# Fitting a minibinder to a Vibrionaceae Nudix hydrolase

How can one small protein satisfy a surface that mixes oily side chains, charges and exposed backbone? That is the problem posed by this Nudix hydrolase domain-containing protein from Vibrionaceae. All structures and binding outcomes here are computed; none is measured.

Target sequence: MVDKVCPLLLRKQNREILLFKHPLAGVQLVKGTVEPFDCDFFSAAKRELAEESGIELVNHTTYLGAWESGFQEQRWHFVLCECEALPEHWVFHTQDDGGHDFEFFWHEVAKDISSNAHPVFQRALEQVREFIRIGACDVKSYEALFTA

Starting binder, 74 residues: MRRFVTLFDIARAFRENRPRLSPAQRERFLRLAARLAARQGLSIRSEEDISEFYRYFLSPAGIDEGIRRFRRRR

A model of the two together, with the target as the first chain:
Amino acid sequence: MVDKVCPLLLRKQNREILLFKHPLAGVQLVKGTVEPFDCDFFSAAKRELAEESGIELVNHTTYLGAWESGFQEQRWHFVLCECEALPEHWVFHTQDDGGHDFEFFWHEVAKDISSNAHPVFQRALEQVREFIRIGACDVKSYEALFTA
Amino acid sequence: MRRFVTLFDIARAFRENRPRLSPAQRERFLRLAARLAARQGLSIRSEEDISEFYRYFLSPAGIDEGIRRFRRRR
């Protein structure tokens, strides 16, 4: 079992998710291997996000859950990362594999990925929808915890 | 106000607020934590369970032990 972390960015009341286009492999979510030096999933998520997207300021992190991806025996850990307003689109040049330009864009969560993408990323998007559905159902219950 | 509610957030909030919670508030925490845990095949049955849950879900090594400790019994 290989553990991967997926730093997720959502905006517009969870209607849009940050994705990127790899020039060779197509549309993906940010994802990376949890390393032995990572103190926890939050640290791993912030590190991977910075390394792959250039985002360095994360205001808050929330662990959403683990998911058995069915791909290469990988277990993905979804970490919601809340950031200040980000551009509608940008390109980040990675240093790995001879350098690639990752093109970042916002995707409607409810829409399937209809372009070139490994099937695991469509299944991951479906899992993100489930996390959102579950979380939204409990917002009022959470608020009630603090009622005197 | 938070728009996303997870078992991890409930556990964190419980630990941060415990000295100031009334008995009624502590019961609400337990009920919500138990409900969220059950959705994931886990069992939270006490305030101690809530406090301990947080420690297990920070790393890969912890999460496997946490699943074994908190798995719902048949």

Mutations are always in the binder. Each design is built on, and compared with, the current lead, initially the starting binder.

## R12K + A13Q

Does R12K + A13Q make the binder less sticky? Yes, it is predicted to be less sticky. In the first helix, binder R12 grazes target F42 and T61, and binder A13 grazes target Y142 and F146. The variant cannot be placed reliably, and such faint contacts leave the loss unexplained.

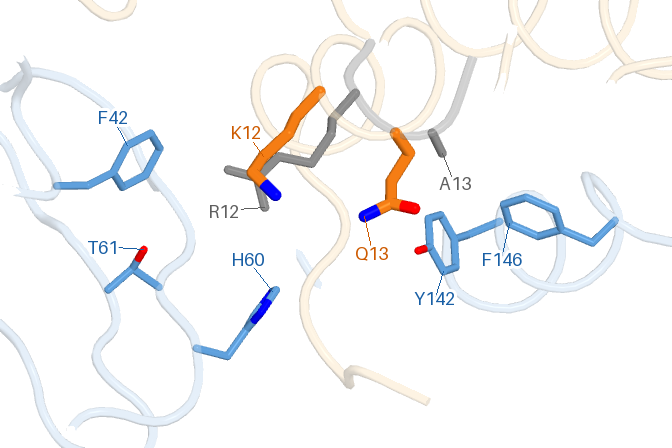
R12K + A13Q near target F42, T61, Y142 and F146, with old side chains gray, new ones orange and target residues blue. Throughout, dashed lines are the polar contacts of just the one model drawn; the text follows the consensus of the predictions, so the two can differ.

## N17K + L32K

Gain, loss or no change from N17K + L32K? A large predicted loss. Binder N17 only brushes target F146, but L32, in the second helix, rests against target S141 and L145. No dependable pose emerges; placing a charge at that oily contact may be costly.

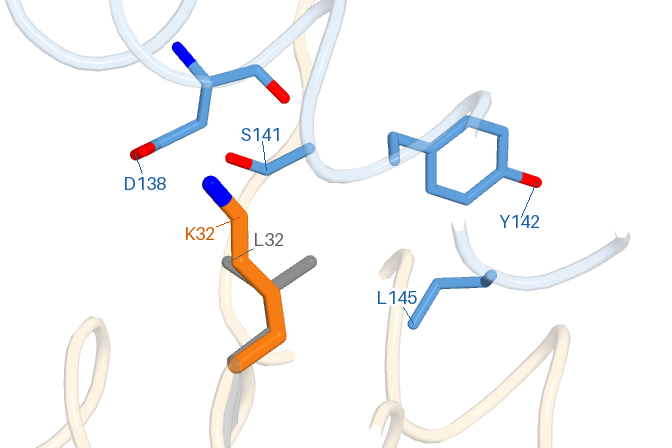
L32K, overlaid on the earlier pose, near target S141 and L145.

## F29E + D64Y

Is F29E + D64Y predicted to bind more strongly? No, far more weakly. Binder F29 lies against target L145 and F146, while D64, in the fourth helix, forms a salt bridge with target R75. The new pose is uncertain, but glutamate suits an oily patch poorly and tyrosine lacks the bridging charge.

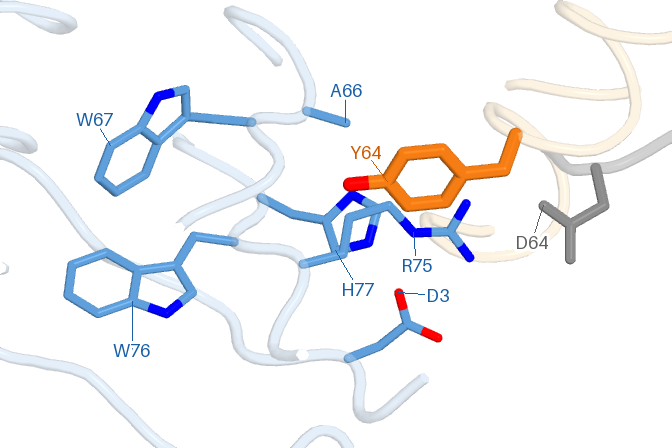
D64Y, overlaid on the earlier pose, near target R75 and H77.

## F4P + L36F

In what direction, if any, does F4P + L36F move binding? Sharply downward, by prediction. Binder F4, in the opening loop, nestles among target L10, L64, L80, F131 and I132; binder L36 skims target D138. No trustworthy pose results. Proline probably fills that hydrophobic patch poorly and constrains the loop.

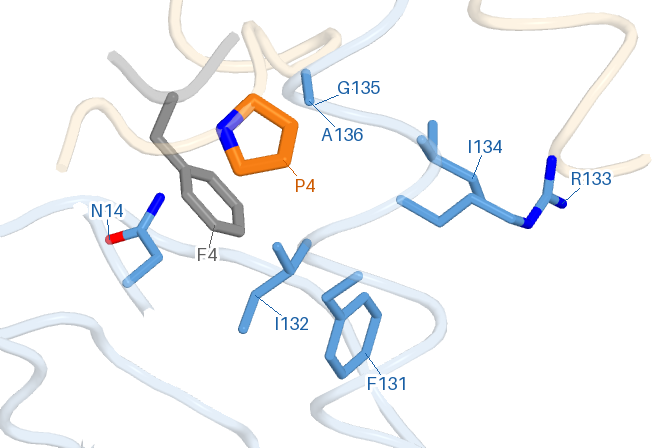
F4P, overlaid on the earlier pose, near target F131 and I132.

## V5I + L32F + G66A

Would V5I + L32F + G66A make binding worse or better? Worse, in the model. Binder V5 touches target D138, V139 and Y142, binder L32 meets target S141 and L145, and binder G66 has no lasting contact. Every side chain grows, so crowding is conceivable, but the pose is too uncertain to tell.

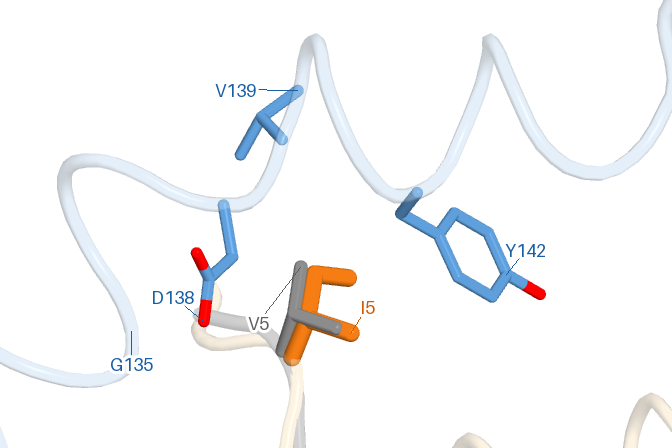
V5I near target D138, V139 and Y142.

## Y54H + S59N

Y54H + S59N improves binding: agree or disagree? Agree, it is predicted to bind far better and becomes the current lead. Binder position 54, in the third helix, makes no lasting contact either way, and loop position 59 still only grazes target F41. Elsewhere, binder V5 gains a backbone hydrogen bond with target C137. The mutated residues' own contacts do not explain the gain.

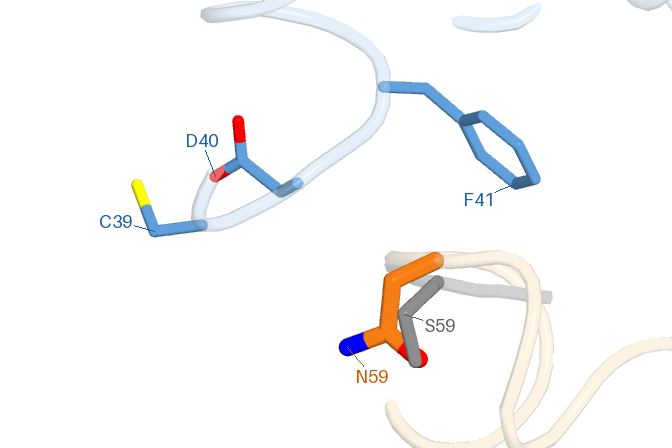
S59N near target C39, D40 and F41.

## Q40A + P60R

Is the binder less sticky with Q40A + P60R? Yes, much less, the model suggests. Binder Q40 leans on target I134 and G135, and P60, in the fourth helix, sits against target D3, V34 and F41. The variant finds no convincing pose. Alanine has less reach, and flexible arginine may poorly replace proline's compact ring.

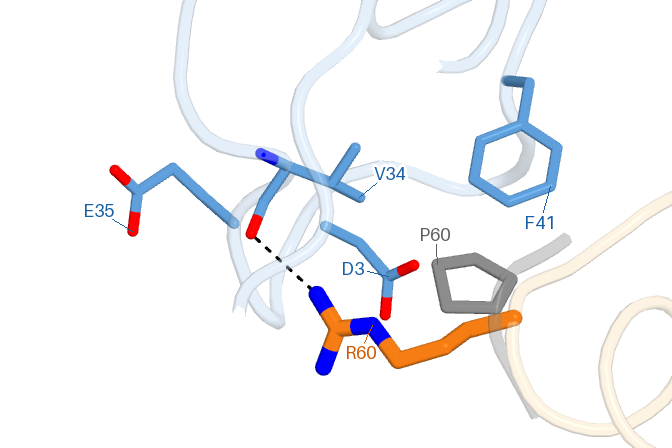
P60R near target D3, V34 and F41.

## F4R + I10L

Does F4R + I10L bring gain, loss or no change? A heavy computed loss. In the current lead, binder F4 contacts target N14, L80 and A136, and binder I10 contacts target L145. No reliable pose remains. Leucine keeps isoleucine's oily character, so the charge at position 4 is the likelier, though unproven, cause.

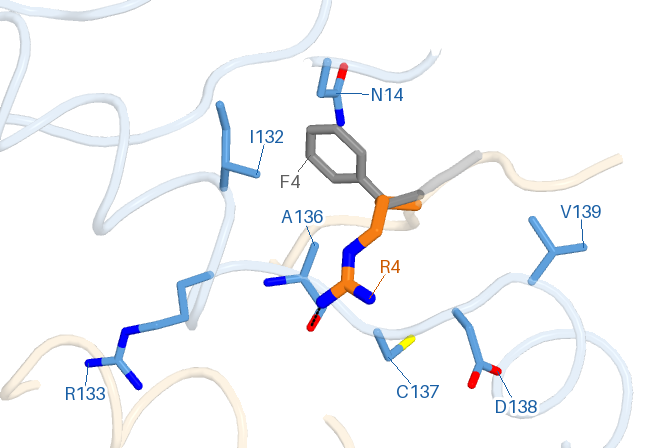
F4R near target N14, I132 and A136.

## R28T + S43D

Should R28T + S43D bind more strongly? Yes, it is predicted to, and it becomes the current lead. Binder R28 hydrogen-bonds to the backbone of target A144 and T147; the shorter threonine instead touches target L145. Binder loop position 43 has no stable contact before or after. Binder V5 also switches its backbone bond from target C137 to G135. Neither mutation can be credited alone.

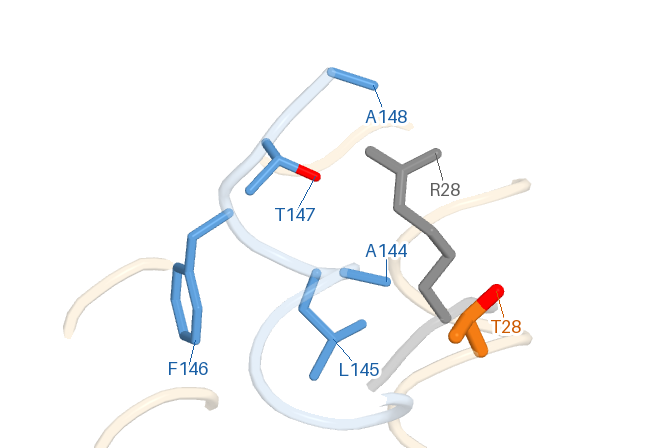
R28T near target A144, L145 and T147.

## N17R + P60S

Which way, if any, does N17R + P60S move binding? Steeply downward in the prediction, and the pose shifts. Binder R17 meets target F146 more fully than asparagine does. However, S60 keeps none of proline's contacts with target V34, D40 and F41, which probably outweighs that addition.

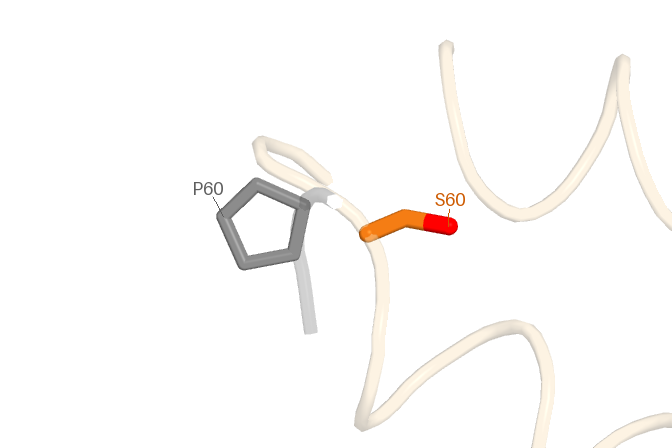
P60S, with the old binder overlaid on the new pose and no target residue close enough to draw.

## R3K + Q25Y

Would R3K + Q25Y leave the binder worse or better? Much worse, as modelled, with no credible pose. Binder R3 lightly touches target N14, A136 and V139, and Q25, in the second helix, brushes target L145. These slight contacts do not account for the drop.

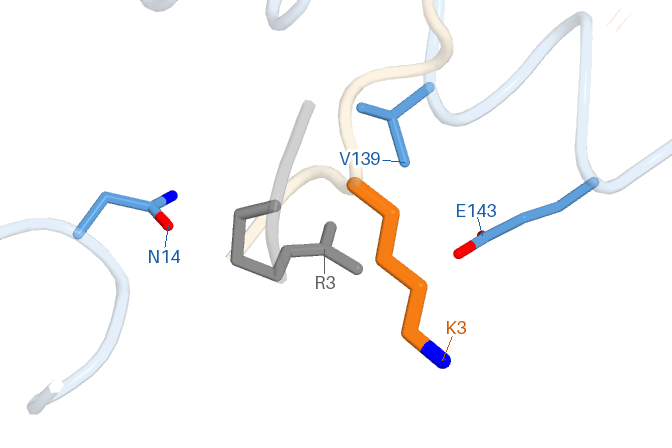
R3K, overlaid on the earlier pose, near target N14 and V139.

## R2E + R12H + L58N

R2E + R12H + L58N beats the current lead: agree or disagree? Disagree; predicted binding is far worse, and the pose is unresolved. Binder R2 forms a salt bridge with target E82, which glutamate could repel. Binder R12 hydrogen-bonds to target H60 and the T61 backbone, perhaps beyond histidine's reach. Binder L58, in the third helix, touches target D40 and F42 and shares a backbone hydrogen bond with target F41.

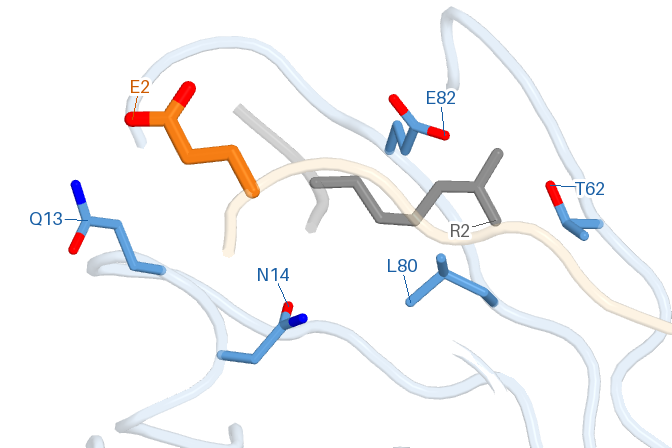
R2E near target L80 and E82.

## L58N + P60T

Does L58N + P60T reduce stickiness? Yes, greatly, according to the prediction. Binder T60 keeps proline's contacts and adds hydrogen bonds to the backbone of target D38 and C39. Binder N58, though, only skims target D40 and F42 and loses the backbone bond with target F41. Extra hydrogen bonds evidently need not mean a better design.

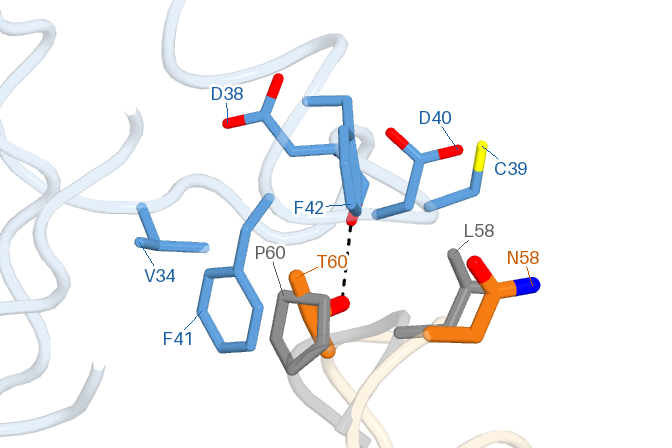
L58N + P60T near target D38, C39, D40, F41 and F42.

## A13E + F57Q

Gain, loss or no change with A13E + F57Q? A large modelled loss. Binder E13 retains alanine's contacts with target Y142 and F146 and adds a hydrogen bond to the tyrosine. Binder Q57 loses phenylalanine's contact with target Y63. Losing that ring or placing a charge beside aromatics could each be responsible.

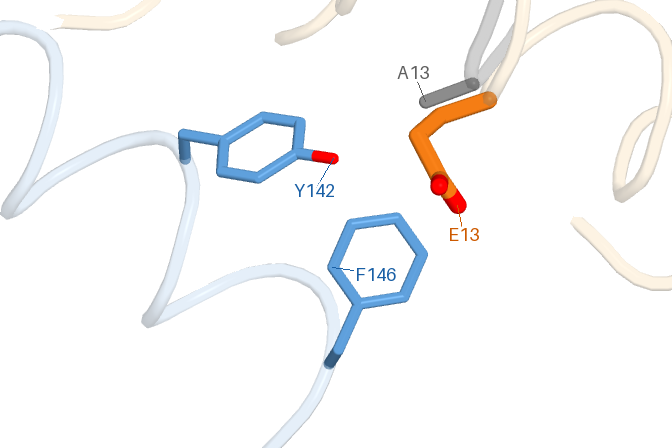
A13E near target Y142 and F146, with the old binder overlaid on the new pose.

## F4L + T28R + L58S

Is F4L + T28R + L58S expected to bind more strongly? Yes, and it becomes the current lead. Binder L4 stays hydrophobic, keeping target N14, I132 and A136 and gaining L80 while giving up L10, L64 and G135. Restored binder R28 again hydrogen-bonds to the backbone of target A144 and T147. Binder S58 sheds leucine's side-chain contacts but, unlike asparagine, preserves the backbone bond with target F41. Binder V5 also returns to target C137. Any of these could contribute.

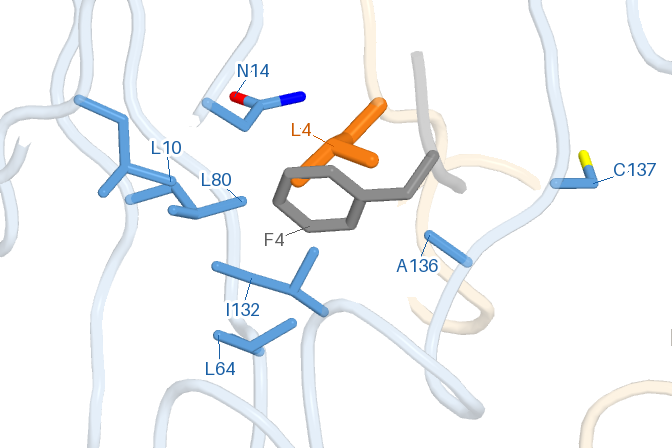
F4L near target N14, L80, I132 and A136.

## F29S + P60R + I67F

Where does F29S + P60R + I67F take binding? Far downward, by computation. Binder S29 hardly reaches target L145 and F146, and binder R60 keeps target V34 but loses D40 and F41. Binder F67 trades isoleucine's contact with target R75 for A66. Thinner hydrophobic contact at two separate patches is a plausible cause.

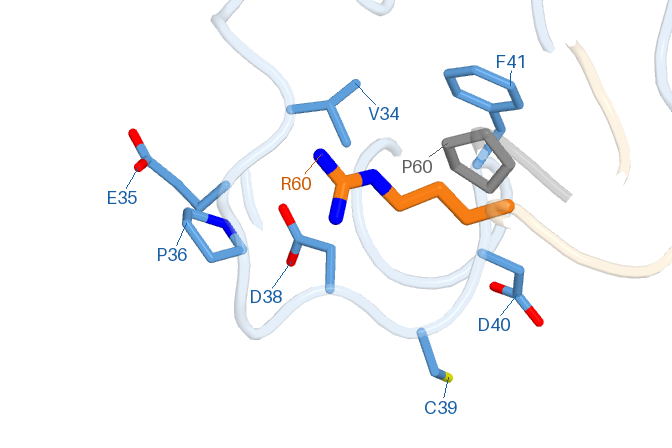
P60R near target V34, D40 and F41.

## R3H + L36F

Would R3H + L36F be worse or better at binding? Worse, the model indicates. Binder H3 keeps arginine's contact with target Q13 and adds a hydrogen bond from its backbone to target N14. Binder F36 exchanges target A136 and C137 for I134, G135 and D138. Binder V5 loses its bond to target C137 for one to G135, so the larger ring may disturb this target loop.

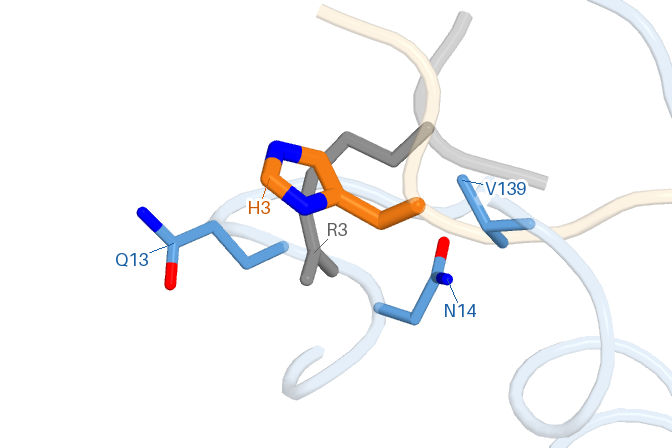
R3H near target Q13 and N14.

## V5F + F57L

V5F + F57L outperforms the current lead: agree or disagree? Disagree; it is predicted to bind far worse. Binder L57 still touches target Y63. Binder F5 contacts target V139 and Y142 but loses the backbone bond with C137, perhaps through bulk. Binder S58 also loses its bond with target F41.

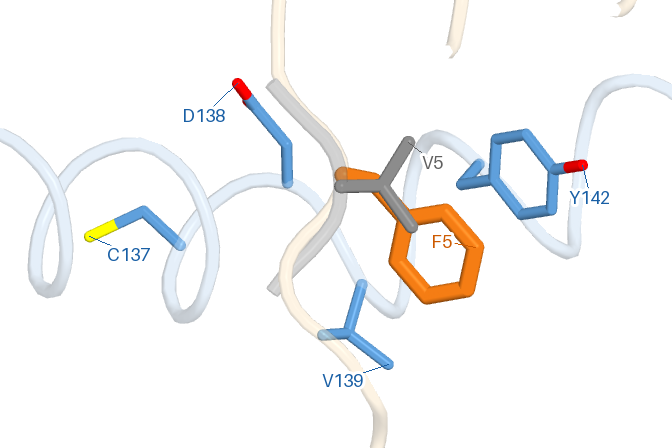
V5F near target C137, V139 and Y142.

## R2K + F57Y

Does R2K + F57Y make the binder less sticky? No, predicted stickiness is about equal, and the current lead stays. Binder K2 leaves target H60 and E82, merely brushing Q13 and N14, while binder Y57 keeps an aromatic ring against target Y63. Both mutations conserve side-chain character, which may explain the tolerance.

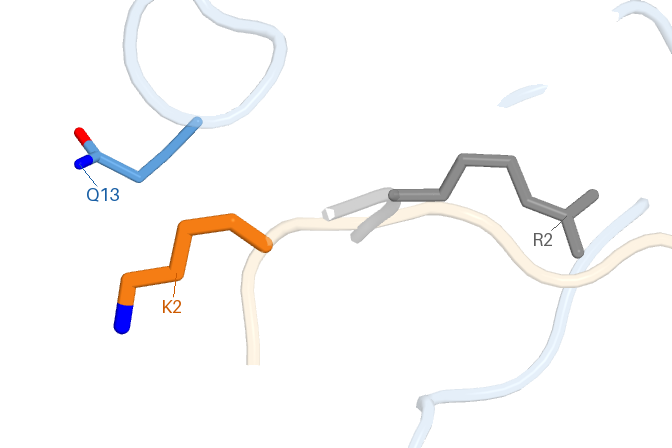
R2K near target Q13, with the old binder overlaid on the new pose.

## What this target wants

The best design carries F4L + S43D + Y54H + L58S + S59N, with binder R28 restored. It is predicted to bind far better than the start, through a confidently modelled interface.

Final binder: MRRLVTLFDIARAFRENRPRLSPAQRERFLRLAARLAARQGLDIRSEEDISEFHRYFSNPAGIDEGIRRFRRRR

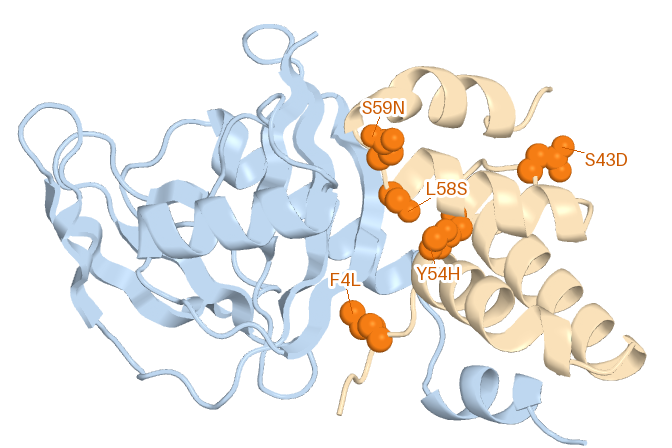
The final complex, with the target pale blue, the binder pale orange and side chains that differ from the start as orange spheres.

Because mutations always come in groups, single-position preferences remain inferences. The predictions favor hydrophobic binder residues at the oily patches: leucine or phenylalanine at 4 near target L80 and I132, F29 and L32 against target L145, an aromatic at 57 against target Y63, and P60 against target V34 and F41.

They also favor keeping the polar links: binder D64 with target R75, binder R12 with target H60 and T61, and the backbone bonds from binder V5 to target C137 and binder S58 to target F41. Binder position 28 accommodates arginine or threonine.

Designs fare worse in the predictions with charges at binder positions 4, 29 or 32, a negative charge at 2, extra bulk at 5 or 36, asparagine at 58, or any tested replacement for P60.